A helical minibinder against the molybdopterin synthase sulfur carrier subunit

The starting design is a 65-residue, three-helix binder that lays its first and third helices against the molybdopterin synthase sulfur carrier subunit.

Target sequence: MIKVWMHQMFLAGSKKADSDLGLETDSELSLGQLLEEVCEGDEALLFKLMDEQKNLRPHVNIFIGTKNCRGLGGIDSNVSSGDEVSIFPSLSGG

Starting binder: SPDTPDERQGKAMLKFLKTMENIKKGEASKKEVEDIIKELFAAFSEEEAQLLVDDLMAELEKAAQ

This is the structural model for those sequences.
């Protein structure tokens, strides 16, 4: 399982009520694929995280374990079973 | 060598997530909660840290019911 935690500010107005999300997988995914999977059925939520060109929005801060995804490959960063992903707003200009 | 700002934030986030899990289980100590609040304000801007603390406090309130 990939554990995903999403700050409740993103969930405001969403059909999802729980900040704790997750994905059972045996394979490695890109971060962009992970976001599409955990937001499946809620395109408005996905659009808060990525634009229509699948670029990560500037105010969205994502850590894969202890590493900021922007210091890795951004939405192309790899995630796999056992990873913990956190998603929250950033004002630091990240 | 000392952590970079991003590494400090990432470490704080993992501890935050563990504390949230412990709160849901009824296993978080008062000291653990106080420690993570201090660490969040040390690692993030005041506004960002407050957003995370708000979620932490909401989880504590939920667990107390």
């Amino acid at each position: 399982m990939i554990k995903v935690w999403m700050h409740q500010m993103f969930l405001a107005g969403s059909k999802k009520a729980d900040s704790d999300l997750g994905l059972e997988t045996d394979s490695e995914l890109s971060l962009g694929q992970l976001l599409e999977e955990v937001c499946e059925g809620d395109e408005a939520l996905l659009f808060k995280l990525m634009d229509e060109q699948k670029n990560l929005r500037p105010h969205v801060n994502i850590f894969i374990g202890t590493k900021n995804c922007r210091g890795l490959g951004g939405i192309d960063s790899n995630v796999s079973s056992g990873d913990e992903v956190s998603i929250f707003p950033s004002l630091s200009g990240g | 060598s000392p952590d970079t700002p991003d590494e400090r934030q990432g470490k704080a986030m993992l501890k935050f997530l563990k504390t949230m899990e412990n709160i849901k289980k009824g296993e978080a100590s008062k000291k653990e909660v106080e420690d993570i609040i201090k660490e969040l304000f040390a690692a993030f801007s005041e506004e960002e840290a407050q957003l995370l603390v708000d979620d932490l406090m909401a989880e504590l309130e939920k667990a107390a019911q």

Every structure and binding outcome here is computed, with no experimental measurement behind it.

The binder sits over three aromatic residues on the target's strands: W5, F63 and F88. Binder M13, F16, L17, L52 and D55 surround target W5; binder M13, F44 and L52 cover target F88; and binder Q9 leans on target F63. Binder E21 and K24 form salt bridges with target K3 and D20, respectively, and the backbone of binder L51 hydrogen-bonds to target H7. Below, residues belong to the binder unless marked as the target's, and each mutant is compared with the parent sequence, meaning the best design so far.

F44I with L52R is predicted to weaken binding severely. Both original side chains rest on target F88, and L52 also meets target W5. The mutant cannot be placed reliably, so there are no new contacts to read, though burying arginine's charge among those rings is a plausible cost. The parent sequence stands.

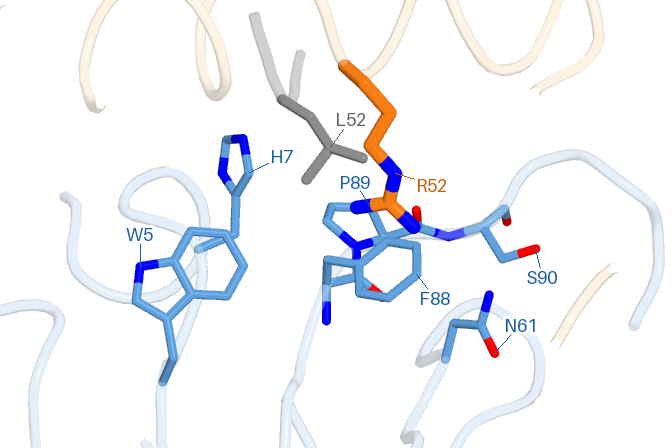
L52R laid onto the parent's pose near target W5 and F88, with the old side chain gray, the new one orange and target residues blue. These views use one predicted model apiece and draw its polar contacts as dashes; the text follows the consensus of the predictions, so the two can differ.

The binder is next altered by E39T and D55A, and its modelled grip tightens. Position 39, on helix 2, has no lasting target contact in either form. Alanine at 55 keeps target W5 but gives up the aspartate's contacts with target H7 and Q8, including a hydrogen bond to the latter's backbone. Meanwhile M13 gains target F63 and M20 gains target W5. Removing a charge beside the indole may let the helices settle, although neither mutation is tested alone. Both are carried forward.

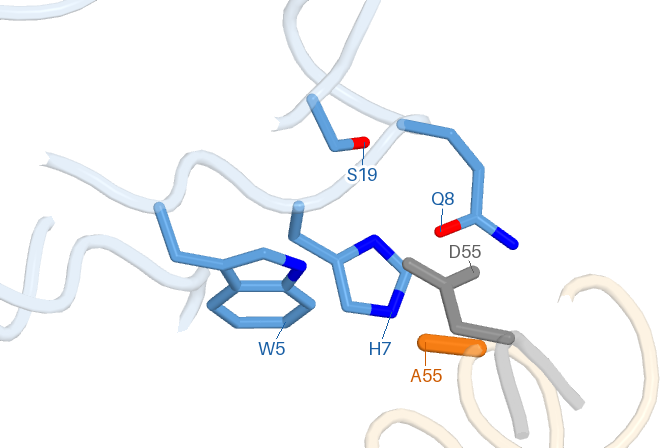
D55A beside target W5, H7 and Q8.

The mutant carrying Q9Y and L51M shows a large loss in computed affinity. Tyrosine lies against target F63 as glutamine did. Methionine keeps the backbone hydrogen bond to target H7 but trades packing on that residue for target L91, and M13 shifts from target F63 to target S86. The larger tyrosine may displace M13, but the two mutations cannot be separated, and neither is kept.

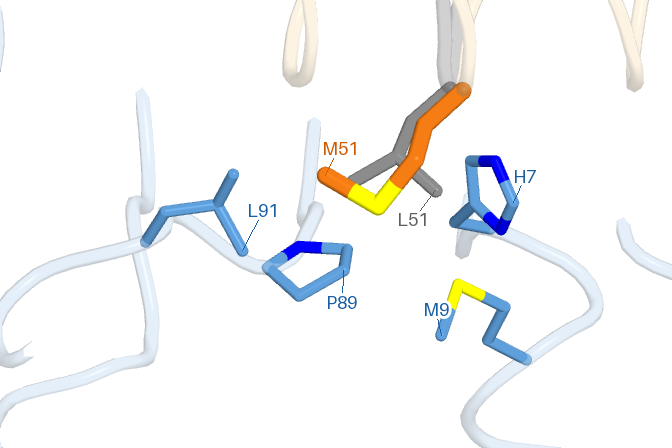
L51M among target H7, M9, P89 and L91.

G10Q, by the prediction, seems to hurt binding badly. The glycine only grazes target F63, G65 and T66. Glutamine packs against target T66, but Q9 loses target F63, L14 loses target G65 and L17 loses target W5. Probably the absence of a side chain is what lets helix 1 lie close. Glycine stays.

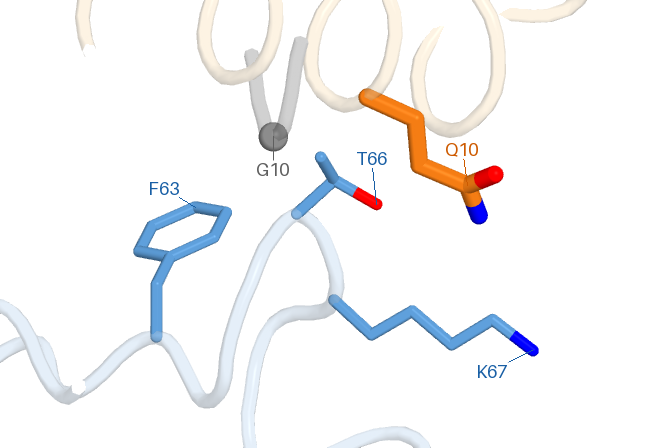
G10Q near target F63, T66 and K67.

L14I with A55L is predicted to weaken binding. Isoleucine holds target G65 but lets go of target T66, while leucine at 55 reaches beyond target W5 to target H7 and Q8. Despite some gains elsewhere, the L51 backbone hydrogen bond disappears, as do the contacts of M13 with target F63 and M20 with target W5. Those last two arrived with A55, suggesting that a larger residue there props the helices away. Both mutations are dropped.

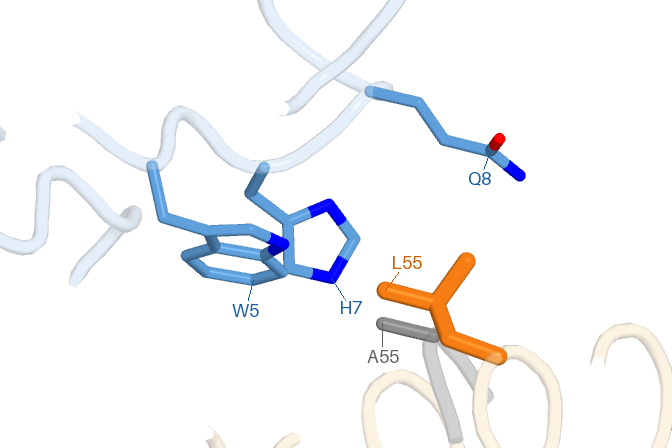
A55L against target W5, H7 and Q8.

With D6E and E48I, the binder's predicted hold becomes firmer. D6 only brushes the target, whereas the longer glutamate reaches target N68 and hydrogen-bonds to its backbone. Isoleucine at 48 gives up a hydrogen bond to target S90 but stays against it and adds target F88, a natural partner for a branched hydrocarbon. Either mutation could be responsible, and both enter the parent sequence.

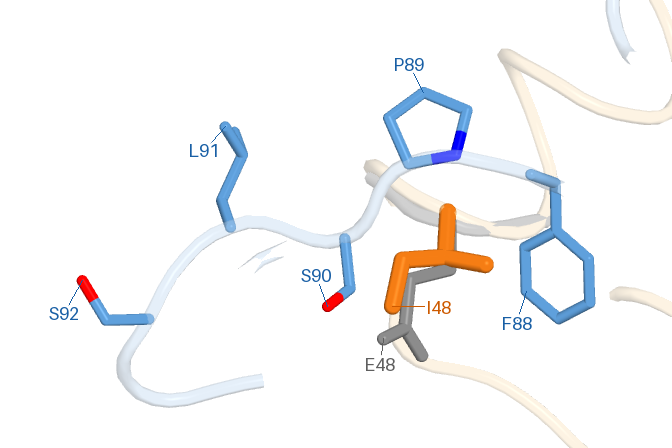
E48I beside target F88, P89 and S90.

Mutant L52F comes out with a large loss in predicted affinity. Phenylalanine touches target W5 and F88 just as leucine does, but M20 and A55 lose target W5 while M13 picks it up. The ring seems too bulky for a space that leucine already fills, so leucine remains.

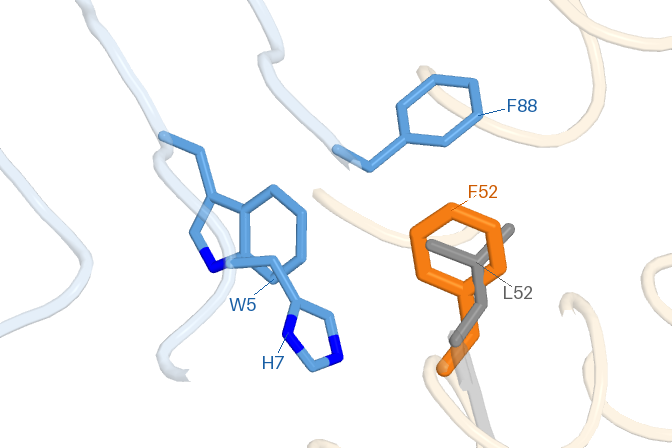
L52F with target W5, H7 and F88.

M13D with L52Y appears, in the model, to do serious harm to binding. In the parent, M13 spans target F63 and F88, and L52 spans target W5 and F88; the mutant has no trustworthy docked position. A carboxylate against aromatic rings and another bulky residue at 52 are both likely liabilities. Neither is retained.

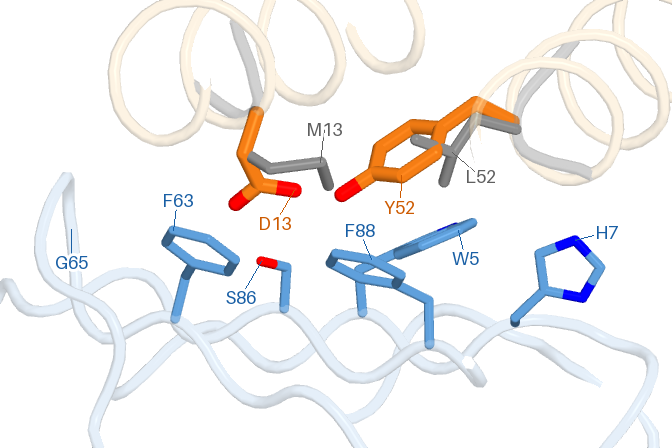
L52Y and M13D laid onto the parent's pose, with target W5, F63 and F88.

E59R is predicted to strengthen binding. The glutamate has no steady partner, whereas arginine forms a salt bridge with target D20. F44 eases off target F88, but the likely explanation for the gain is electrostatic: a long, positive side chain replaces a negative one near an acidic target loop. R59 joins the parent sequence.

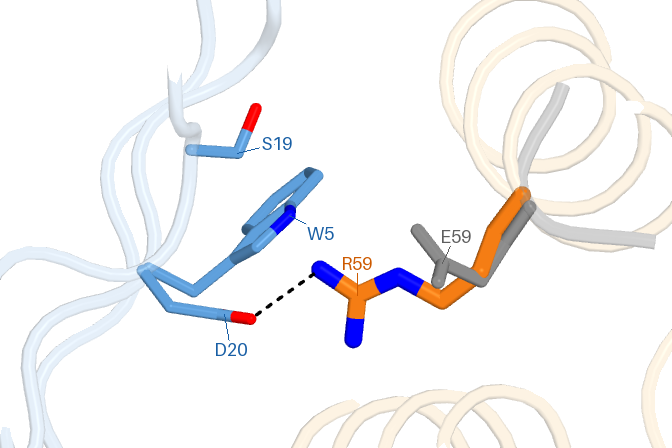
E59R near target W5, S19 and D20.

Altering the binder by M13L and F44L loosens its computed grip. Leucine at 13 still meets target F63 and F88, leucine at 44 loses the phenylalanine's light touch on the same rings, and L51 parts from target L91. These modest changes do not clearly explain the loss. The parent sequence is unchanged.

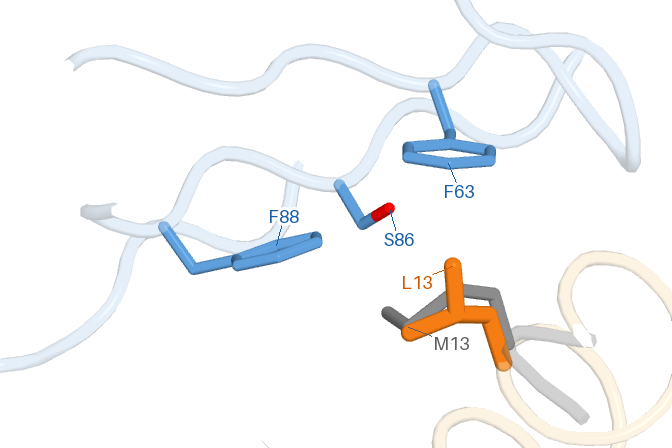
M13L facing target F63, S86 and F88.

The mutant with L14Y and M20W shows essentially no change in predicted affinity. Tyrosine gives up leucine's packing on target G65 and T66, only skimming the latter. Tryptophan keeps target W5 and extends to target S19 and D20, hydrogen-bonding to the aspartate. However, the salt bridges from K24 to target D18 and R59 to target D20 break, and E21 comes close to the like-charged target D20. Gains and losses may cancel, and neither mutation is adopted.

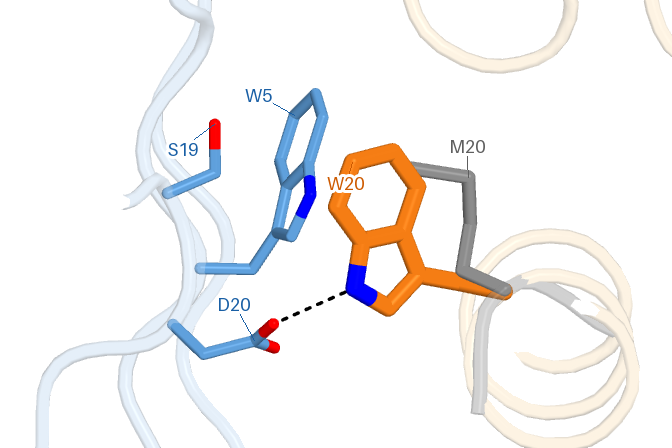
M20W beside target W5, S19 and D20.

F16W with I48Q seems to hurt modelled binding. Tryptophan lies on target W5 as phenylalanine did. Glutamine keeps target F88 and adds hydrogen bonds to the backbone of target P89 and L91, while L14 loses target G65. The contact map looks richer overall and so does not account for the result; perhaps the new bonds fail to repay stripping water from the amide. Both mutations are left behind.

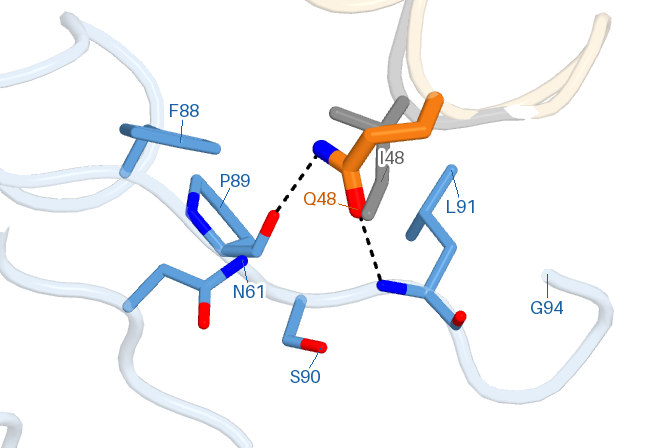
I48Q with target F88, P89 and L91.

P2N is predicted to leave binding about the same. Neither residue in this N-terminal loop engages the target, and a new hydrogen bond from E47 to the backbone of target L91 brings no evident benefit. Proline stays.

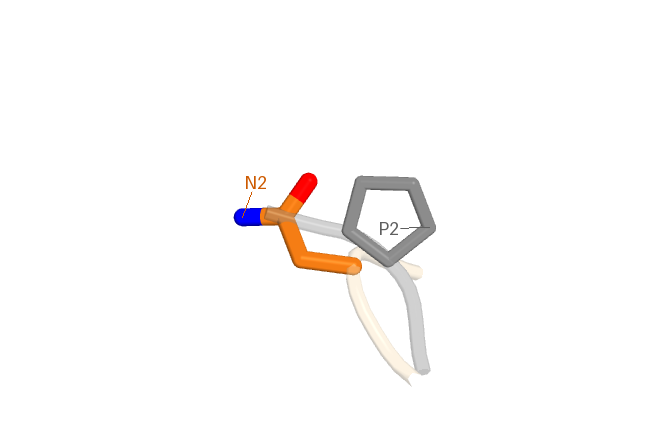
P2N, with no target residue close enough to draw.

When the binder is altered by K31Q, its expected grip remains much as it was. This helix 2 position makes no persistent target contact before or after, although I48 picks up target S90. The parent keeps its lysine.

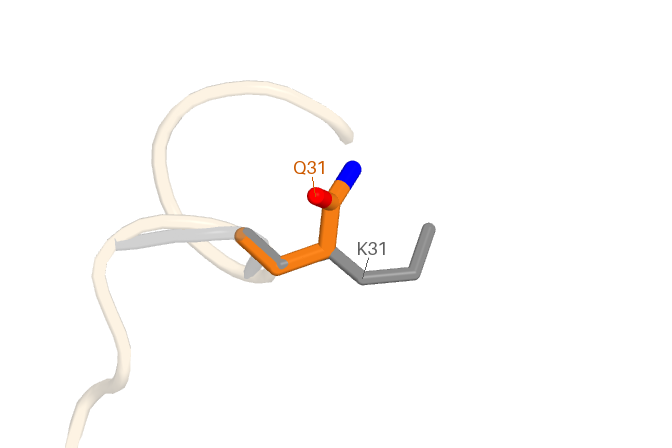
K31Q, with no target residue near enough to show.

Pairing K24V with A58P gives a steep loss in computed affinity. K24 bridges to target D18 and D20, and A58 lightly touches target Q8; the mutant finds no dependable binding arrangement. Valine cannot make those salt bridges, and proline is likely to disrupt helix 3, so either could be responsible. Both are discarded.

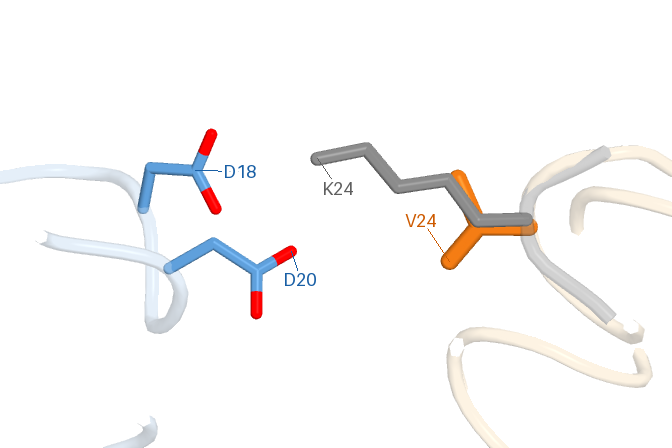
K24V laid onto the parent's pose, near target D18 and D20.

M13Q with L14E looks harmful to predicted binding. Glutamine retains target F63 and F88 and adds a hydrogen bond to target S86, while glutamate keeps target T66 but loses target G65. K24 also loses its bridge to target D18, and E21 approaches the like-charged target E84. This stretch of helix 1 probably does better when nonpolar, and the parent sequence stands.

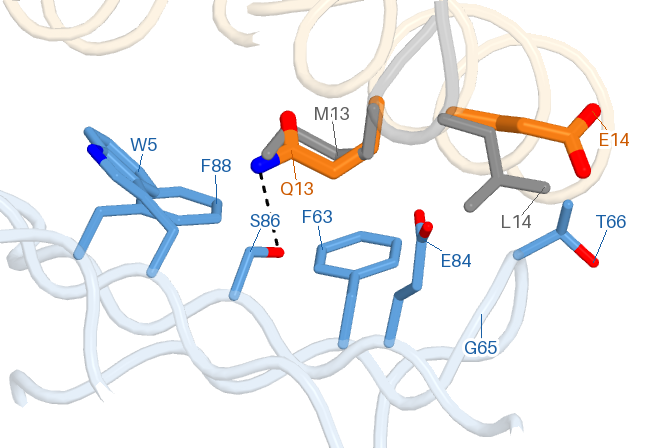
M13Q and L14E with target F63, G65, T66, S86 and F88.

F16L with R59Y is predicted to make little difference to binding. Leucine at 16 falls short of target W5. Tyrosine replaces the arginine's salt bridge with hydrogen bonds to target W5 and D20. Elsewhere, E6 regains target N68 and M13 reaches target W5, while K24 loses target D18. The new contacts may offset the lost ones; the pair is not carried forward.

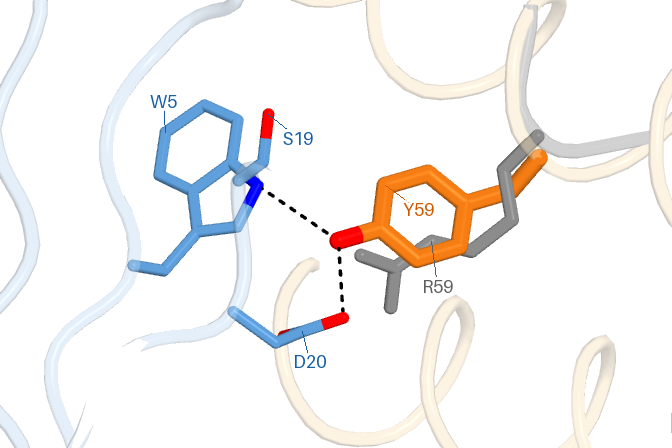
R59Y near target W5, S19 and D20.

F44I on its own seems to hurt computed binding. The phenylalanine only grazes target F63 and F88, and isoleucine makes no steady contact at all. So small a difference hardly explains the loss, and the ring may also support the binder's own loop. F44 is kept.

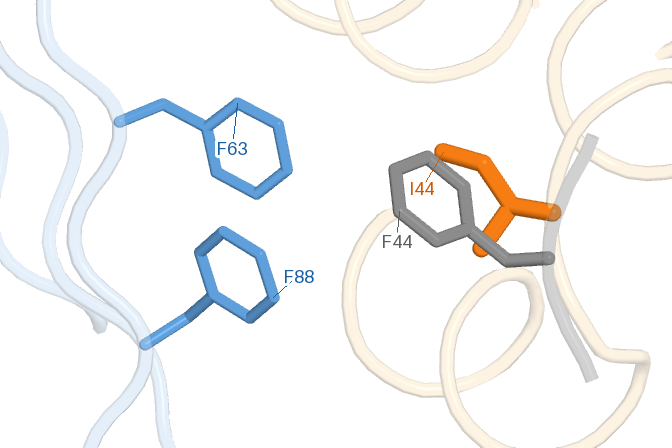
F44I beside target F63 and F88.

The best design overall carries D6E, E39T, E48I, D55A and E59R. It has a confidently modelled interface and is predicted to bind far better than the starting design.

Final binder: SPDTPEERQGKAMLKFLKTMENIKKGEASKKEVEDIIKTLFAAFSEEIAQLLVDALMARLEKAAQ

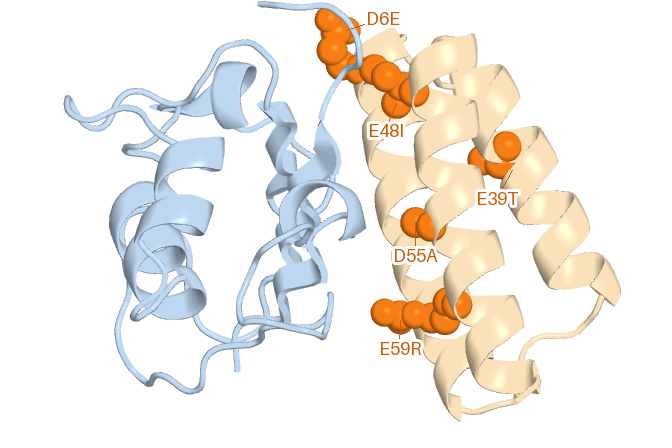
The whole final complex, with the target pale blue, the binder pale orange and side chains that differ from the start as orange spheres.

The predictions favor a close, largely nonpolar cover over the target's aromatic residues. F16, L17, M20, L52 and A55 surround target W5; M13, I48 and L52 cover target F88; and Q9 and M13 meet target F63. Fit seems to matter more than bulk. Single mutations support glycine at 10, phenylalanine at 44 and leucine at 52, while paired ones point, less firmly, to methionine at 13, leucine at 14, isoleucine at 48 and alanine at 55.

Around that core, the predictions favor keeping L51 with its backbone hydrogen bond to target H7, and presenting positive side chains at 24 and 59 to the loop bearing target D18 and D20, though tyrosine at 59 is tolerated alongside F16L. They argue against charged or polar replacements at 13, 14 and 52, extra bulk at 10, 52 and 55, and proline within helix 3. Additional hydrogen bonds do not by themselves signal better predicted binding.